# Tuning a minibinder for a cyclin-dependent kinase regulatory subunit

The target is a cyclin-dependent kinase regulatory subunit from Panpulmonata. Its site spans beta strands and neighbouring loops, rich in tyrosine, histidine and aliphatic side chains.

Target sequence: MLDGKKAECRGKKIINKFTEEEMSSLQKQIYYSDKYTDDEYEYRHVLLPKEIAKLVPKTHLMSETEWRSIGVQQSHGWVHYMRHDPEPHVLLFRRKLPDK

Starting 63-residue minibinder: NEEEEIEEEIEFYSALLWVAREPLRRGVSREAIYRAHMKFINTIENPVVRSYLAERLLEVLSQ

This is the structural model for those sequences.
């Protein structure tokens, strides 16, 4: 028996009303923190402008397809692993450090 | 008005204070957290907002 009760949202784009030009301008306003690490993971937080923050789902953590669709640009492997409900404009990401 | 604009910016960027607590809980050094957050805080145009957030960041990191 599998404990697969979490919602499946992989491969789903977040629909938004922004034009390509608006999205390009908003993408430039996204702030990406430097990375910080513990023994197992590297971490990063991303601060969204207010316009993009309104697109962040309140019901689930975003898949890679989803956070790319709202304009976040970073390498593969980053997992949106935590959110702060009062401040949805801050996204917390982590990625497993390589062995060795 | 100017006071309302400052309060709105402070409220918006106060998320940085919460984010600083998360890596502290994970064992990241206070110095690394301070440097990462100040890099962003220093991009904020309003000096009143910058000073407020920097001071609050130091308070969070001293806990």
């Amino acid at each position: 028996m599998l404990d697969g009760k979490k919602a499946e949202c992989r491969g789903k784009k977040i629909i938004n009303k922004f034009t390509e030009e608006e999205m390009s301008s908003l993408q430039k306003q996204i702030y990406y923190s430097d990375k910080y690490t513990d023994d197992e993971y590297e971490y990063r937080h991303v601060l969204l402008p207010k316009e993009i923050a309104k697109l962040v789902p309140k019901t689930h953590l975003m898949s890679e397809t989803e956070w790319r669709s709202i304009g976040v640009q970073q390498s593969h492997g980053w997992v949106h692993y935590m959110r702060h409900d009062p401040e949805p404009h801050v996204l917390l990401f982590r990625r497993k450090l390589p062995d060795k | 008005n100017e006071e309302e604009e400052i309060e709105e910016e402070i409220e918006f960027y106060s998320a940085l204070l919460w984010v600083a607590r998360e890596p502290l809980r994970r064992g990241v050094s206070r110095e690394a957290i301070y440097r990462a957050h100040m890099k962003f805080i220093n991009t904020i145009e309003n000096p009143v907002v910058r000073s407020y957030l920097a001071e609050r960041l130091l308070e969070v990191l001293s806990q």

All structures and outcomes here come from computation, not from experiments. Each mutant is built on the best design so far, the working design, and compared with it. Only improvements carry forward. Changed residues belong to the binder, and the partners they touch belong to the target.

## 1. K39Y

K39, on helix 2, forms a salt bridge with target D34. Does K39Y hold on as well?

Prediction: No, it holds less well. No reliable pose emerges, but losing the charge pair is a plausible cause.

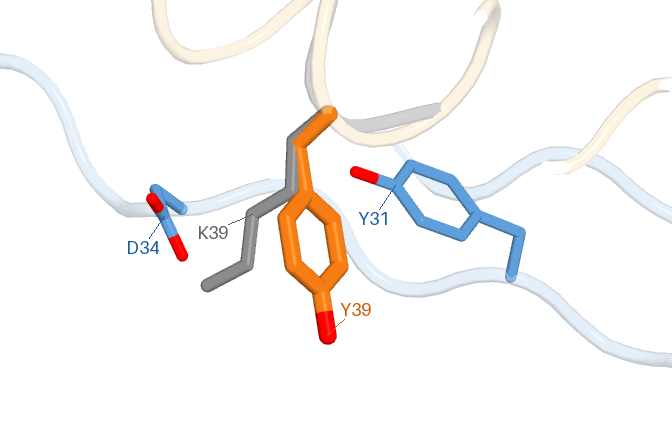
K39Y overlaid on the earlier pose, with the old side chain gray, the new one orange, and target Y31 and D34 blue. Here and below, any dashes link polar atoms that lie close in one sampled model; the discussion ignores those that don't recur across predictions.

## 2. F40L

F40, on helix 2, rests against Y31 and L47. Is F40L worth making for tighter binding?

Prediction: Probably not; binding looks unchanged. Leucine retains only Y31, suggesting that the L47 contact is dispensable here.

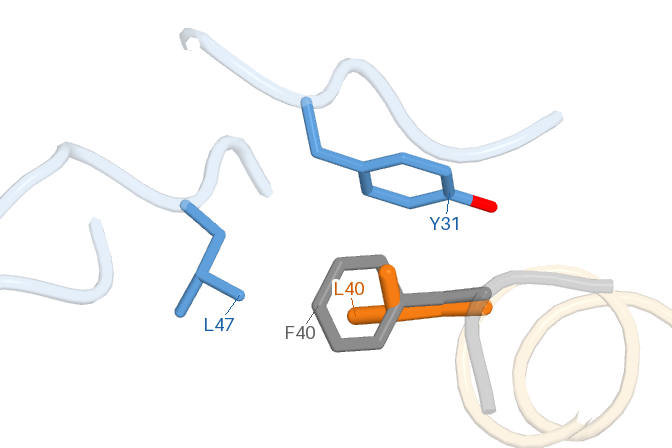
F40L beside target Y31 and L47.

## 3. F12G and A15G

On helix 1, F12 touches K50 and H89, with a backbone hydrogen bond to H89. A15 meets E87, H89 and V90. Do glycines keep, gain or lose binding?

Prediction: Likely to lose it. The pose is uncertain. Glycines remove packing surface and may loosen the helix.

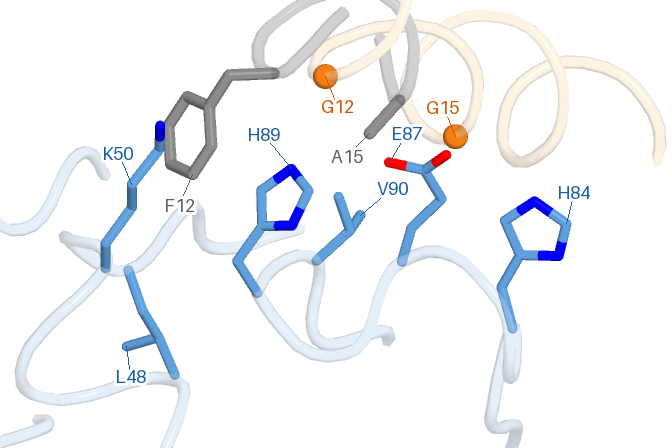
F12G and A15G near target K50, E87, H89 and V90.

## 4. A15L

A15's methyl group sits against E87, H89 and V90. Does A15L hold on as well?

Prediction: No, its grip weakens. The mutant has no dependable placement, and leucine may be too long for this spot.

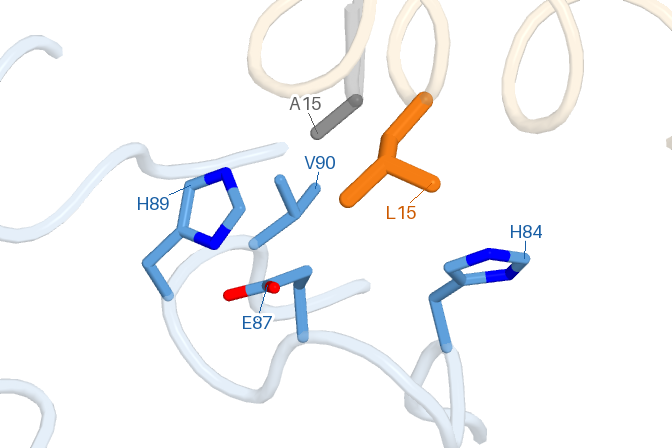
A15L among target H84, E87, H89 and V90.

## 5. A15V

Is valine, replacing the same alanine beside E87, H89 and V90, worth synthesizing?

Prediction: Probably not; binding looks similar. Valine adds contact with H84, while binder W18 loses its hydrogen bond to that residue, perhaps an even trade.

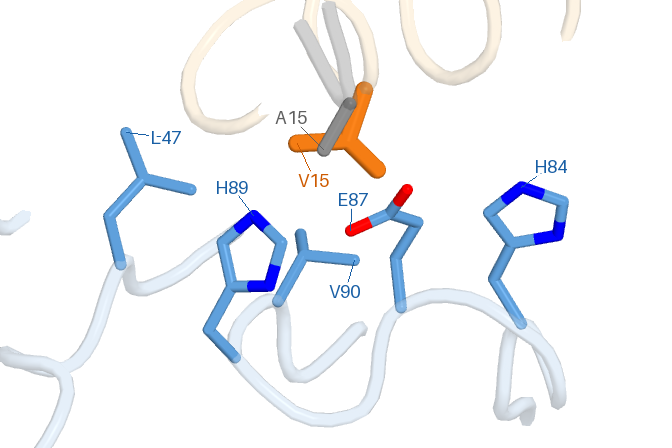
A15V among target H84, E87, H89 and V90.

## 6. A15P and R26L

A15 faces E87, H89 and V90. Farther along helix 1, R26 leans on Y43, near the like-charged R94. Does this pair of changes keep, gain or lose binding?

Prediction: A loss is likely. With no trustworthy pose, helix strain from proline cannot be separated from lost arginine packing.

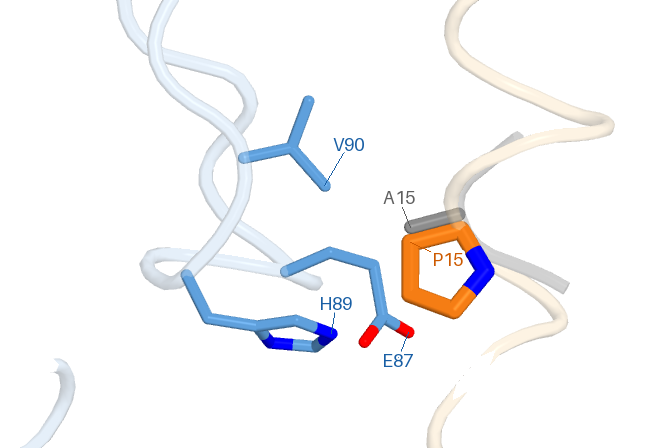
A15P beside target E87, H89 and V90.

## 7. H37F

H37, on helix 2, only grazes H45. Does H37F hold on as well?

Prediction: Yes, and even better. Phenylalanine packs against Y36 and H45, and binder A36 and E22 reach Y36 and Y81 respectively, though binder A15 leaves V90 and V19 leaves H45. A nonpolar ring probably suits this aromatic patch. H37F joins the working design.

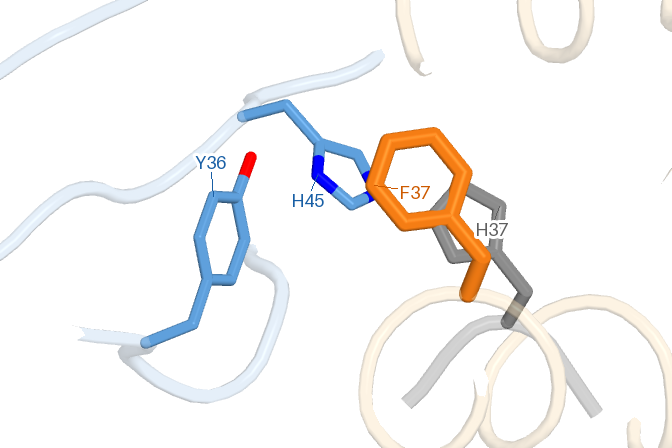
H37F beside target Y36 and H45.

## 8. A15Y

A15 now touches E87 and H89. Is A15Y worth making?

Prediction: No, it probably binds worse. Its placement is unresolved, but as with leucine, crowding is a reasonable explanation.

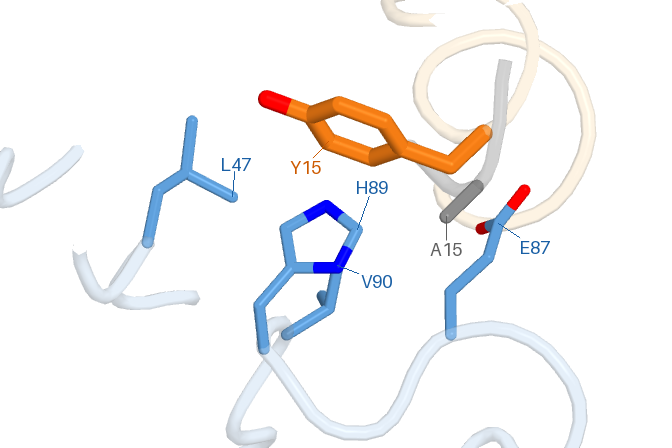
A15Y near target L47, E87, H89 and V90.

## 9. F12R and W18F

F12 lies against K50 and H89, while W18, also on helix 1, currently lacks a stable partner. Does this mutant keep, gain or lose binding?

Prediction: Likely to lose it. No clear pose results. Losing F12's ring may matter, though either change could be responsible.

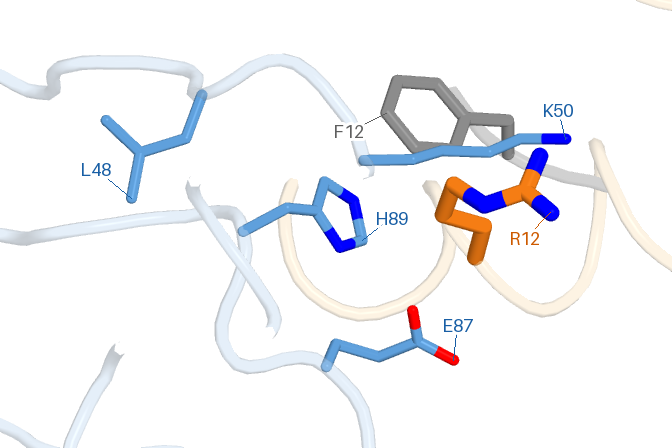
F12R near target L48, K50, E87 and H89.

## 10. V28Y

V28, in the loop between the helices, nestles against Y36, T37 and Y43. Does V28Y hold on as well?

Prediction: No, it holds far less well. The geometry is uncertain, but tyrosine may overfill a space suited to valine.

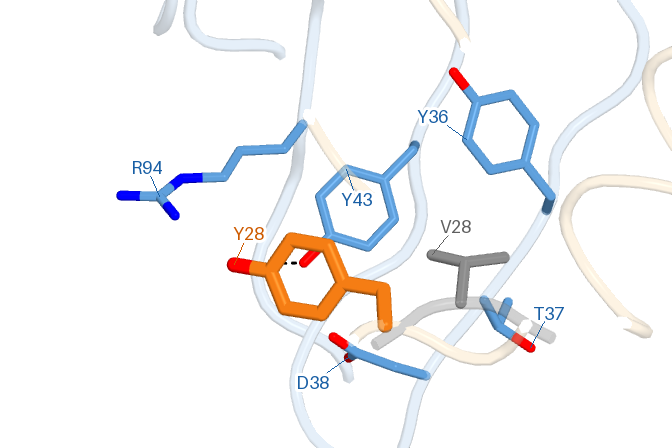
V28Y among target Y36, T37 and Y43.

## 11. A15P and I44L

A15 meets E87 and H89, while loop residue I44 makes no lasting contact. Is this mutant worth synthesizing?

Prediction: Probably not; binding looks unchanged. Proline adds H84, binder W18 reaches M82, and L44 stays uninvolved. Compact proline seems tolerable, which casts suspicion on R26L in mutant 6, although the backgrounds differ.

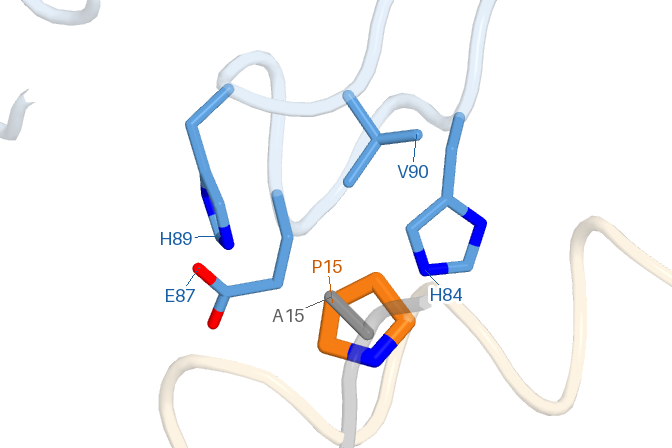
A15P among target H84, E87, H89 and V90.

## 12. L16K and F37L

L16, on helix 1, covers H45 and L47, and F37 touches Y36 and H45. Do these changes keep, gain or lose binding?

Prediction: A large loss is likely. No convincing pose emerges. Burying lysine's charge and removing the aromatic ring could both contribute.

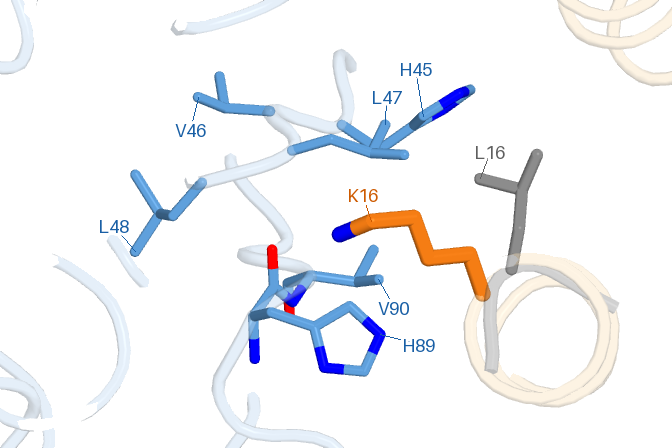
L16K overlaid on the earlier pose, near target H45, L47 and V90.

## 13. I6V and F12R

I6, early in helix 1, has no consistent partner, while F12 contacts K50 and H89. Does this mutant hold on as well?

Prediction: No, it holds less well. V6 remains uninvolved. R12 keeps the H89 interactions and hydrogen bonds to L48's backbone, but leaves K50. Arginine may be a poor neighbour for that positive lysine, consistent with mutant 9.

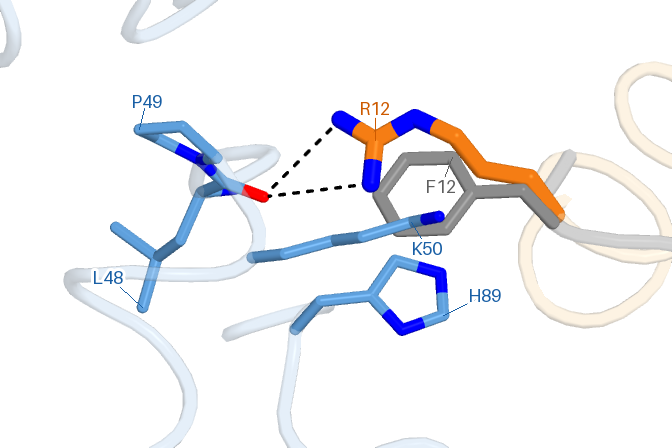
F12R beside target L48, K50 and H89.

## 14. A32W and F40W

A32, on helix 2, just brushes Y36. F40 touches Y31 and L47, with a backbone hydrogen bond to Y31. Is the double tryptophan worth making?

Prediction: Probably not; binding looks much the same. W32 spreads across D34, K35 and Y36, and W40 across Y31, H45 and L47. The backbone bond disappears and binder L16, E22 and V28 shed contacts, possibly cancelling the added packing.

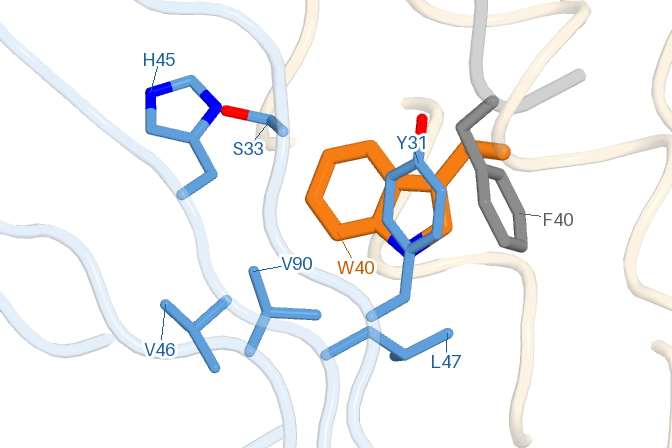
F40W beside target Y31, H45 and L47.

## 15. E22M and V28K

E22, on helix 1, rests on Y81, M82 and L92, and V28 on Y36, T37 and Y43. Does this mutant keep, gain or lose binding?

Prediction: Likely to lose a great deal. The pose is unreliable and neither change is isolated, but the result fits a preference for compact valine at 28.

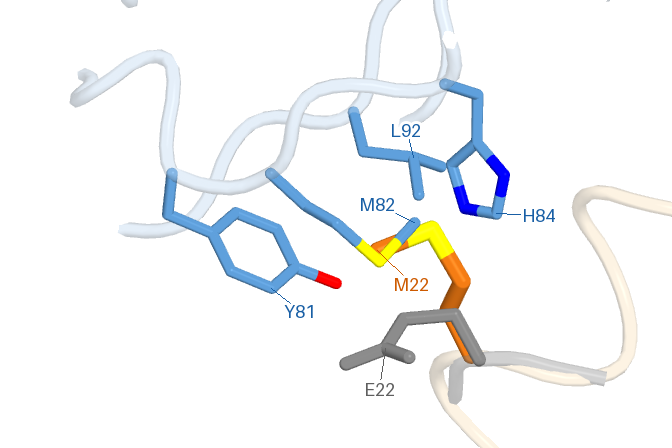
E22M overlaid on the earlier pose, near target Y81, M82 and L92.

## 16. F40H

F40 packs against Y31 and L47 and has a backbone hydrogen bond to Y31. Does F40H hold on as well?

Prediction: Yes, and far better. Histidine keeps the packing and exchanges that bond for one to H45. Binder F12, A15 and V19 gain L47, V90 and H45 respectively, while L16 leaves L47. Neither leucine nor tryptophan forms the H45 bond, making it a likely source of the gain. F40H enters the working design.

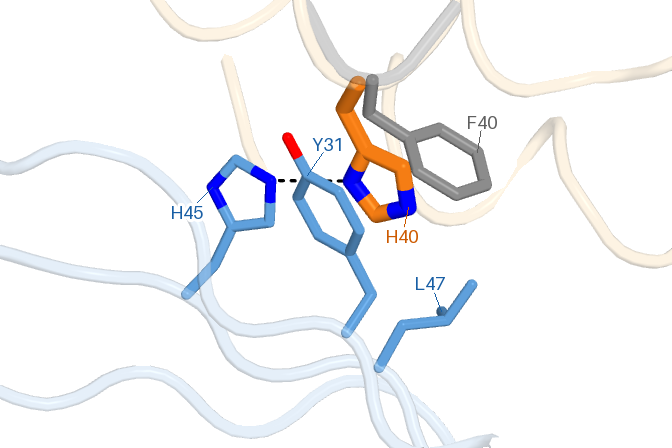
F40H beside target Y31, H45 and L47.

## 17. F12Y and E22D

F12 now touches L47, K50 and H89, and E22 touches Y81 and M82. Is this mutant worth synthesizing?

Prediction: Yes, it likely binds better. Y12 preserves the ring's contacts and adds a hydrogen bond to L48's backbone. D22 hydrogen bonds to Y81 and reaches L92, while binder R26 also meets Y81. Either new bond could help, and both changes carry forward.

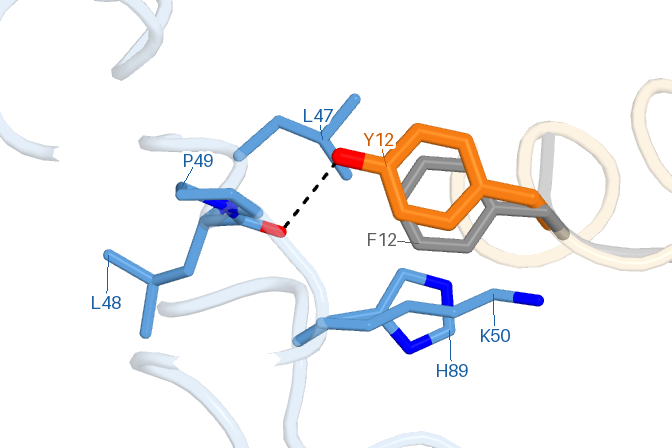
F12Y beside target L47, L48, K50 and H89.

## 18. Y12F and P23A

Y12 lies against L47, K50 and H89 and bonds to L48's backbone. P23, on helix 1, touches Y36. Does this mutant keep, gain or lose binding?

Prediction: Likely to gain. The L48 bond vanishes, and A23 still touches Y36. Binder L16 gains H45 and W18 gains M82 and L92, while D22 loses packing with Y81 and L92. Removing proline may help the helix settle, though that change is not tested alone. Both are kept.

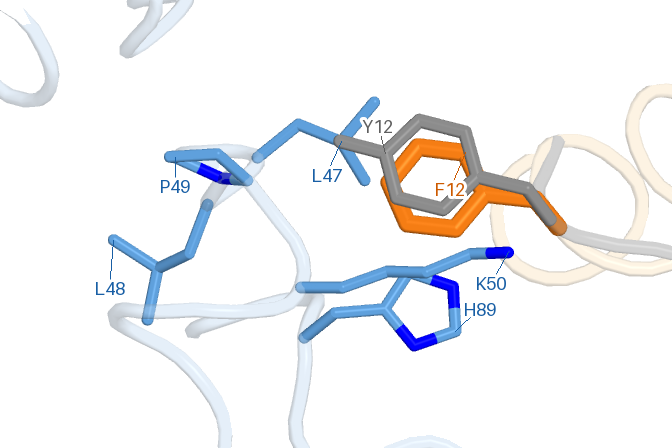
Y12F beside target L47, L48, K50 and H89.

## What this target wants

The best design is mutant 18, which carries E22D, P23A, H37F and F40H and is predicted to bind far better than the start.

Final sequence: NEEEEIEEEIEFYSALLWVARDALRRGVSREAIYRAFMKHINTIENPVVRSYLAERLLEVLSQ

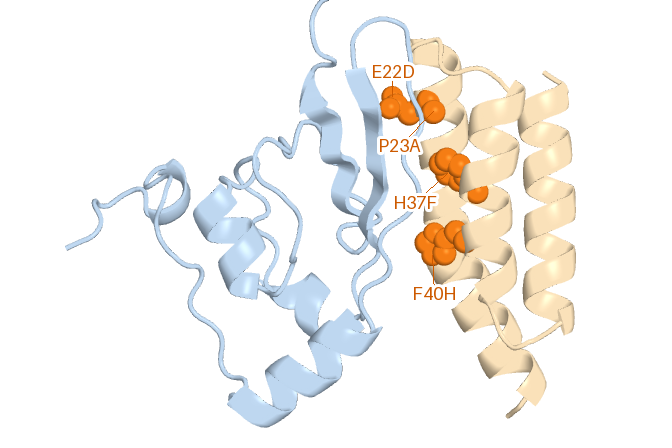
The final complex, with the target pale blue, the binder pale orange and side chains that differ from the start as orange spheres.

On binder helix 2, the predictions favor phenylalanine at 37, against target Y36 and H45, and histidine at 40, hydrogen bonding to H45. These have the clearest support, since each is tested alone. Lysine at 39 is favored for its pairing with target D34.

On helix 1, they favor an aromatic ring at 12, a compact residue at 15, and hydrophobic L16, W18 and V19 over the target's sheet and adjoining loops. Aspartate at 22 and alanine at 23 are supported only in combinations. In the loop, valine at 28 suits the space by target Y36, T37 and Y43.

The predictions discourage bulky residues at 15 and 28. More tentatively, because the evidence comes from paired changes, they also discourage glycines at 12 and 15 and positive charges at 12, 16 and 28. Simply covering more surface with tryptophans brings no predicted gain.